A binder for this site on an insect peptidoglycan-recognition protein faces a mixed surface, where aromatic and aliphatic side chains lie among charged groups and exposed backbone. The chemical problem is to cover the nonpolar patches while giving partners to the polar groups that lose their water. All structures and outcomes here are computed, and none has been checked by experiment.

Target sequence: MLSKIGFVYLLGLSTSFANPPVECPNIISRNQWTTAPAGDVNYLILPIPYVVIQHTVTPECETRDKCTERVENIRSYHMNDLGWDDIGYSFLVGGDGNIYEGCGWTREGAHTYGYNKKSIGIGFIGNFNRKQAKQKMLDAVHQLIQCGKSQGILRSNVHVIGARQVRATSSPGEKLYQQIQNWPEWVSNP

Starting minibinder, 66 residues: MEDLEDLIDAAGHIEDQEAAYALIRQYARENGYPSKVPKGSALNPDDVVAYWQQLEKEGKLDEYRE

Predicted complex (target, then binder):
């Protein structure tokens, strides 16, 4: 009697597939932009409750080759000038619309003091104090967030914040900060 | 360009990433701020300056000068 009703119906594609196979955006994996191994790091506890939006305060990049160079240079700055074990961002987004894997989904980043154990940090490649991020960058990051939610990596009610809400910084820059406030996941009081 | 905000704005117009970062790092050096910070406390030279400015306001900078 009950056997015919209850099990259909994740096929109904209710959450995940009505929001259809939530494809992650194109992600340039770590080994496609560096040969250097990641160091040992702590792992995050899933599901992750926060996404912190940052900007890198670098020039933008418009091609995969240029964006690869930017990400490599940022990793070098974090390791060689700041003395860290790896790039601090979890992911970055280039003006080419690609997502670049930093320390990734599951490893604790080094991007936002007080939030590194409970967040993904996403660095928009550029300086957005006076200039908006391109829509394709915003769309790629928002798609990444939806992907993380659908996979259970991020909480379904994940909170998106700009770093400036919790640290003494202008990051992610005033213009990008205004743009992310249009996302339904953005919260004013983290 | 003595104000940090003006330097950050000027750096935003510099196409060379190392040169853009170097401008802010030079400001930090001129103010006696160390180049290194605790892991995860800053991601770019602007935030390195902000980190040390906060400690300076708290009276804690001198223990890191050398």

Each mutant carries substitutions in the binder and is compared with the incumbent, the best design so far.

## Mutant 1: E18Q, S41M, P45A

E18 in helix 2 has no steady partner, loop residue S41 rests on target Y113, and P45 in helix 3 meets target Y77. The mutant is predicted to bind more tightly and becomes the incumbent. Q18 hydrogen-bonds to target N73, M41 spans target Y113 and R167, and A45 contacts target V57. The added bond and longer reach may help, but the substitutions cannot be judged separately.

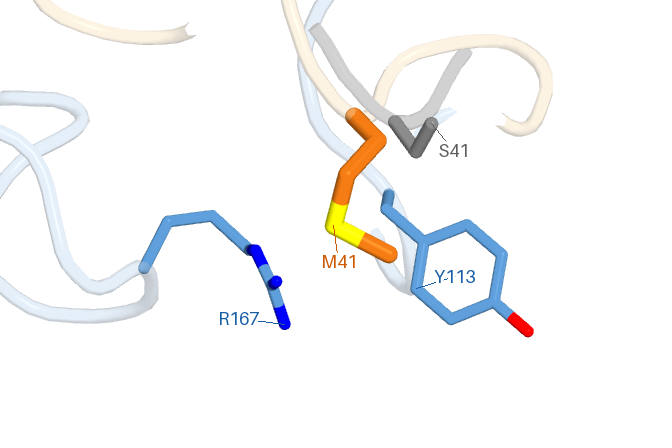
S41M beside target Y113 and R167, with the old side chain gray, the new one orange and target residues blue. The close-ups each come from a single predicted structure, whose polar contacts are dashed; the text counts only contacts that most of the models share.

## Mutant 2: Y21R, A42E

Y21 in helix 2 lies against target Y77, while loop residue A42 grazes target L82 and W84. This pair is computed to be strongly unfavorable, and the incumbent stays. No reliable pose emerges. Losing an aromatic contact or placing charge beside nonpolar groups could be responsible.

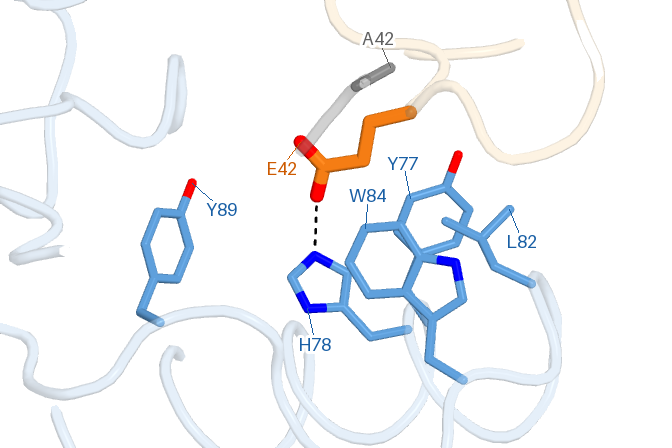
A42E with target Y77, H78, L82, W84 and Y89.

## Mutant 3: D46T

D46 in helix 3 hydrogen-bonds to target H55 and N129 and contacts target V57 and S170. Threonine is predicted to bind more tightly and is carried forward. It only brushes target V57, so new contacts here do not explain the gain. Perhaps aspartate's hydrogen bonds fail to repay the cost of stripping water from its charge.

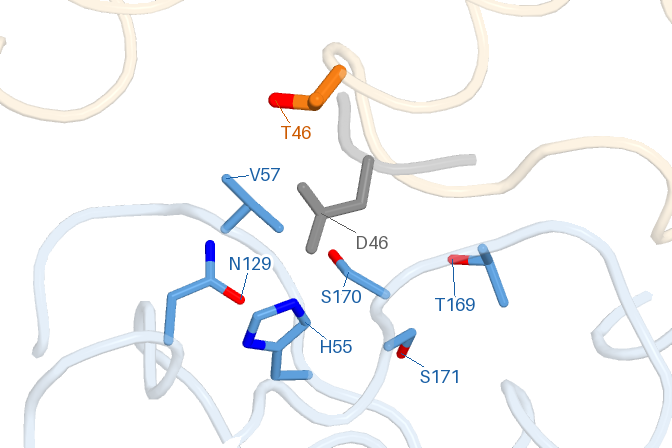
D46T with target H55, V57, N129 and S170.

## Mutant 4: E15K, G40N

Both positions lie in loops. E15 forms salt bridges with target K66 and R70, and G40 bonds backbone to backbone with target Y113. Predicted binding is much weaker, so neither substitution is kept. K15 loses the salt bridges, while N40 keeps the backbone bond and adds a hydrogen bond to target N116. Charge repulsion is a plausible cause, though losing glycine may also strain the loop.

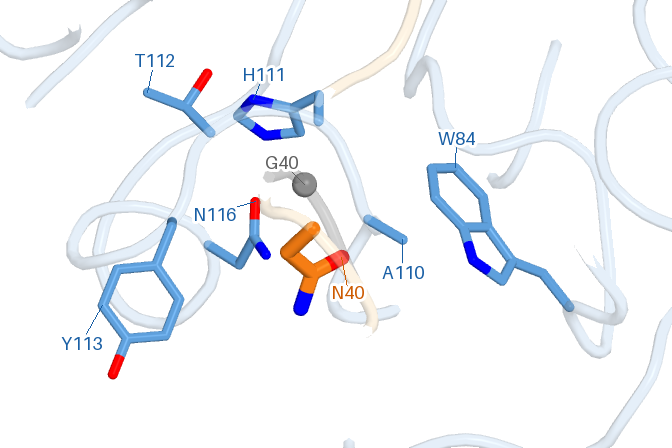
G40N with target A110, Y113 and N116.

## Mutant 5: V48M

V48 in helix 3 sits against target L82. The substitution is computed to be neutral, and valine stays. Methionine meets the same leucine, suggesting that extra length buys nothing.

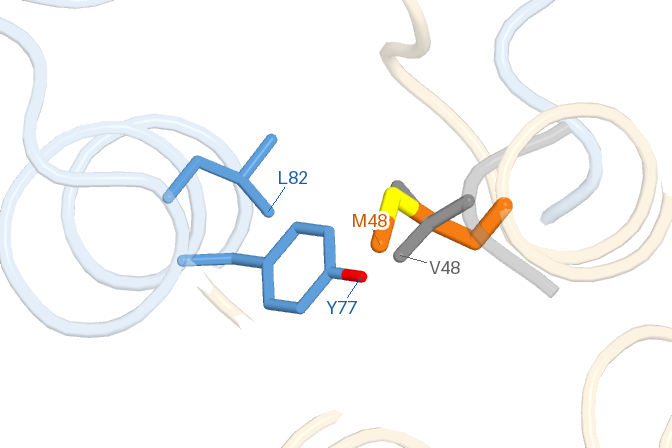
V48M with target Y77 and L82.

## Mutant 6: Y21Q, K39I

Y21 contacts target N73 and Y77. Loop residue K39 lies along target W84 and A110 and forms a salt bridge with target D85. The mutant is predicted to bind far more weakly and is dropped. Its pose is uncertain, but removing either the ring or the charge pair could be costly.

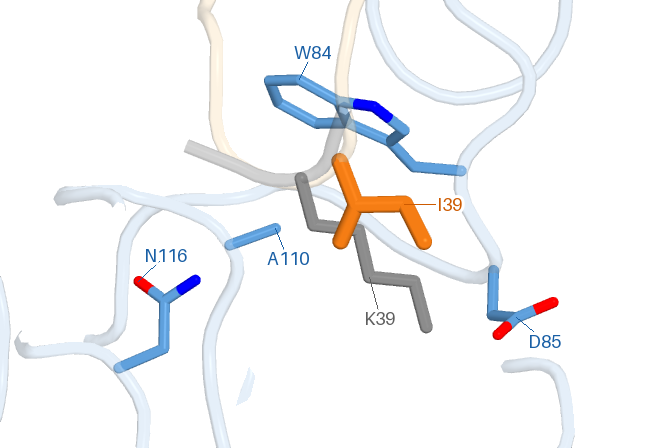
K39I, laid onto the incumbent's pose, with target W84, D85, A110 and N116.

## Mutant 7: Q17S, A42D

Q17 in helix 2 touches target T58, P59 and R70, and A42 skims target L82 and W84. The computed effect is strongly unfavorable, leaving the incumbent in place. There is no dependable pose. Both mutants with an acid at 42 fare badly, which hints at a mismatch with its nonpolar neighbors, but neither isolates it.

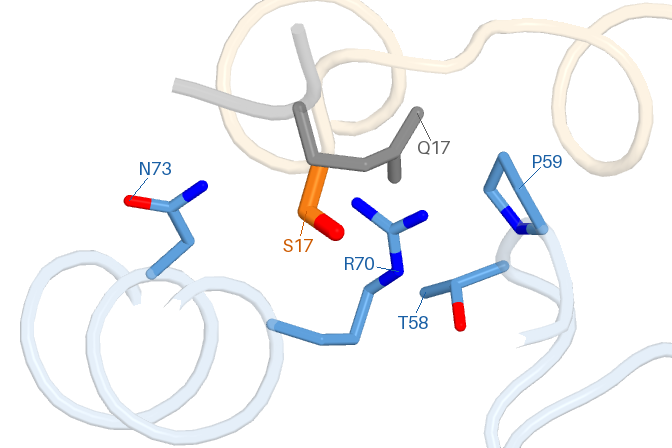
Q17S with target T58, P59, R70 and N73.

## Mutant 8: A11V, R25Q

A11 in helix 1 scarcely reaches target P59, while R25 in helix 2 forms a salt bridge with target D81. Predicted binding is essentially unchanged, and the incumbent stands. V11 grazes target V57, and Q25 still touches target D81 without the charge pair, which therefore seems dispensable.

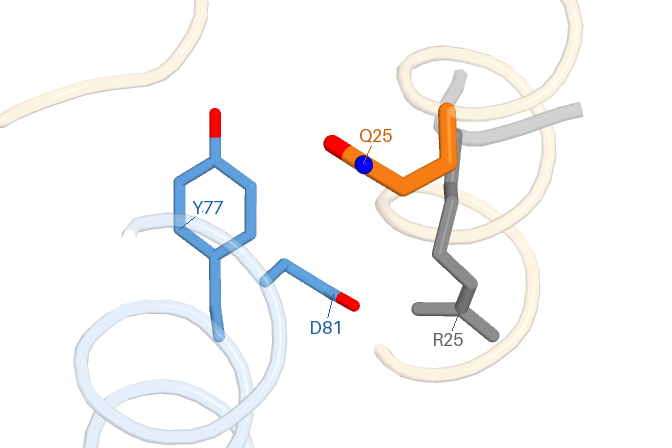
R25Q with target Y77 and D81.

## Mutant 9: G40I

G40 hydrogen-bonds to the backbone of target Y113. Isoleucine is computed to be highly unfavorable and is not kept. No trustworthy pose results. Together with the G40N mutant, this suggests that the loop needs glycine's small size or its unusual backbone angles.

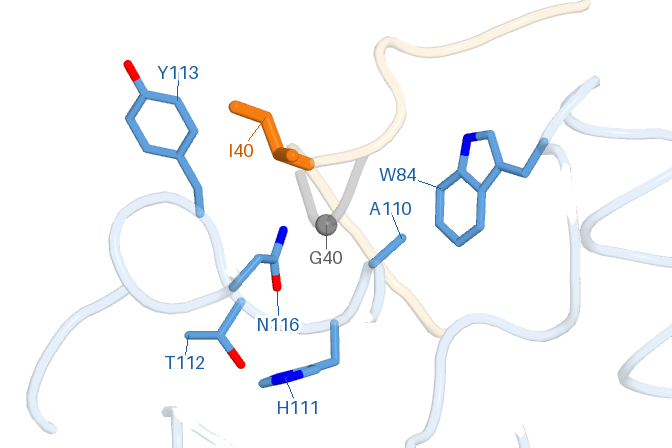
G40I with target W84, A110, Y113 and N116.

## Mutant 10: L43I, T46M

Loop residue L43 nestles among target H78, W84, Y89 and H111, while T46 makes glancing contact with target V57. Tighter binding is predicted, making this the incumbent. I43 keeps those neighbors and a backbone bond to target H78, and also reaches target G88. M46 settles against target V57. Better nonpolar packing at either position could explain the gain.

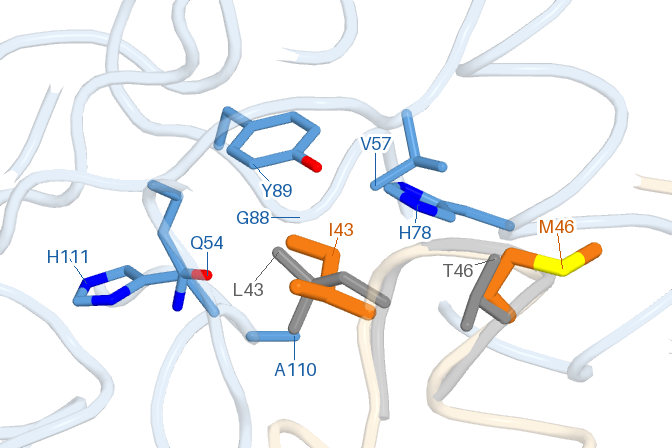
L43I and T46M with target V57, H78, G88, Y89 and H111.

## Mutant 11: R25Y, S35E, P38M

R25 pairs with target D81. In the loop, S35 brushes target D81 and L82, and P38 skims target W84. The combination is predicted to bind much more weakly and is discarded. Without a reliable pose the cause is open: E35 may repel target D81, or losing proline may loosen the loop.

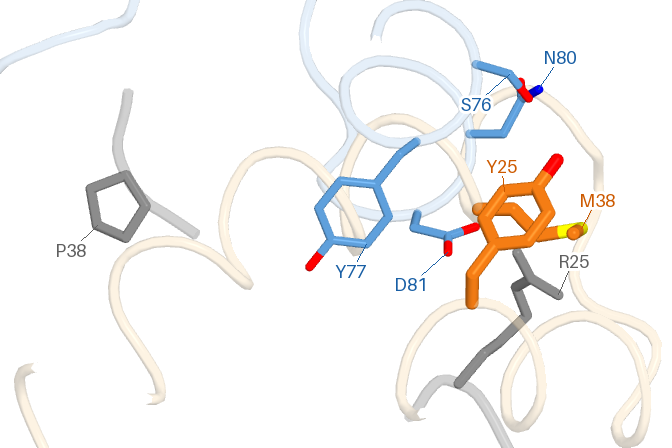
R25Y and P38M, laid onto the incumbent's pose, with target Y77, N80 and D81.

## Mutant 12: Q17F, D47I

Q17 now hydrogen-bonds to target N73 and the backbone of target R70, and D47 in helix 3 bonds to target T169. These substitutions are computed to be very unfavorable and are left behind. The pose is unresolved, but neither new side chain can hydrogen-bond, a likely handicap.

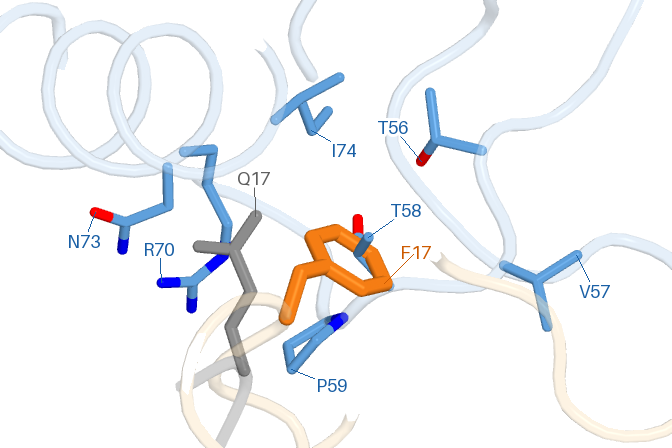
Q17F, laid onto the incumbent's pose, with target T58, P59, R70 and N73.

## Mutant 13: Q18Y

Q18 touches and hydrogen-bonds to target N73. With tyrosine, the design is predicted to bind far more weakly, so glutamine remains. Y18 lies against target T58, I74 and Y77, while binder Q17 loses its hold on target T58 and R70. The ring apparently wins its contacts by disturbing its neighbor's.

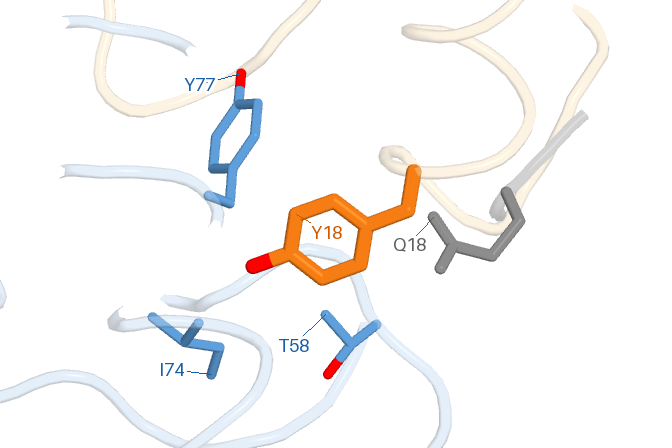
Q18Y, with the old binder laid onto the new pose, beside target T58, I74 and Y77.

## Mutant 14: Q18K, I43A

Q18 bonds to target N73, and I43 occupies the pocket around target Y89. Weaker binding is predicted, and the incumbent holds. K18 touches target N73 without the hydrogen bond. A43 keeps its backbone bond but rests only on target Y89. Either the missing bond or the underfilled pocket could account for the loss.

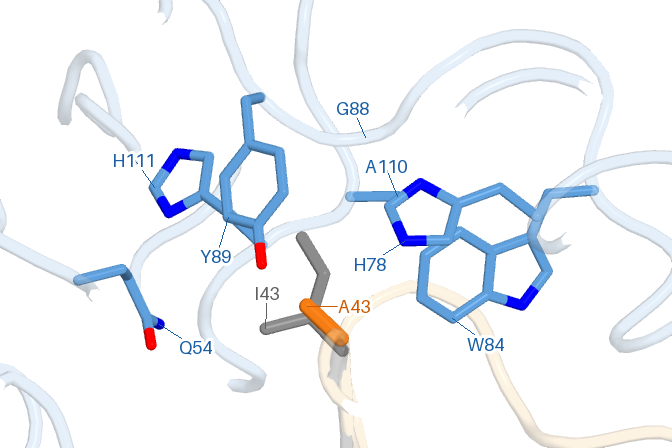
I43A with target H78, W84, G88, Y89 and H111.

## Mutant 15: S35T

S35 lightly touches target D81 and L82. Threonine is computed to make no appreciable difference and is not adopted. Its contacts are equally faint, so the added methyl probably finds little to cover.

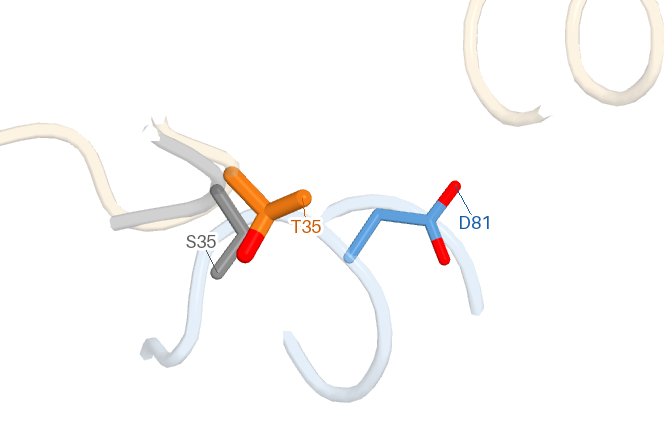
S35T with target D81.

## Mutant 16: Q17T, V37K, N44S

Q17 bonds to target R70 and N73. In the loop, V37 contacts target L82 and W84, and N44 meets target T56 and V57. The set is computed to be strongly unfavorable and is rejected. T17 loses the bond to target R70, S44 loses target T56, and K37 keeps valine's contacts but brings charge to a nonpolar patch. Any of these may contribute.

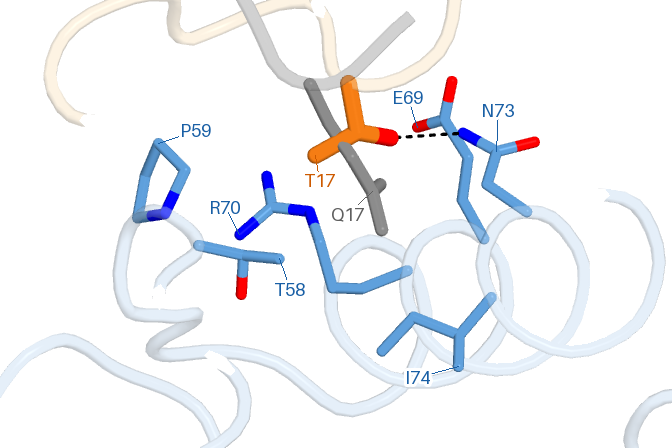
Q17T with target T58, P59, R70 and N73.

## What the predictions favor

The best design is mutant 10, which carries E18Q, S41M, L43I, P45A and D46M relative to the start and is predicted to bind far more tightly.

Final sequence: MEDLEDLIDAAGHIEDQQAAYALIRQYARENGYPSKVPKGMAINAMDVVAYWQQLEKEGKLDEYRE

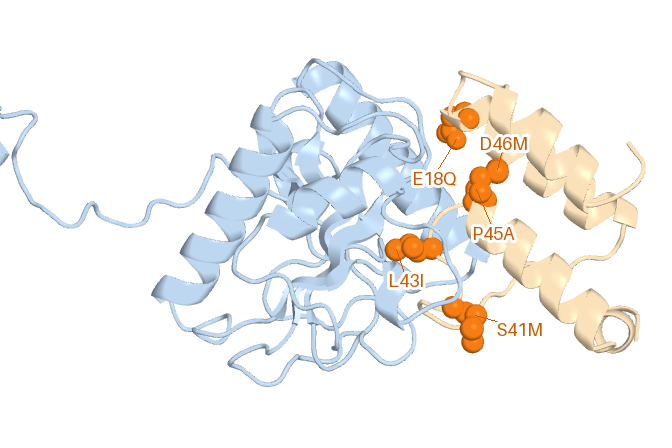
The final complex, with the target pale blue, the binder pale orange and side chains that differ from the start as orange spheres.

The modelled interface rests on the binder's helix 2, the following loop and the start of helix 3. In helix 2, the predictions favor glutamines at 17 and 18 for hydrogen bonds around target R70 and N73, and an aromatic ring at 21 against target Y77. In the loop, they favor a nonpolar residue at 37, lysine at 39 for target D85, glycine at 40 for backbone pairing, and a branched aliphatic side chain at 43 to fill the aromatic pocket. Helix 3 does best with an uncharged residue at 46 beside target V57 and a hydrogen-bonding one at 47 for target T169.

The clearest things to avoid are a bulky side chain at 40 and tyrosine at 18, each tested alone. Acids at 42, lysine at 15 or 37, and shortened side chains at 17 or 43 also look unfavorable, though that evidence, like much of the rest, comes from combined substitutions.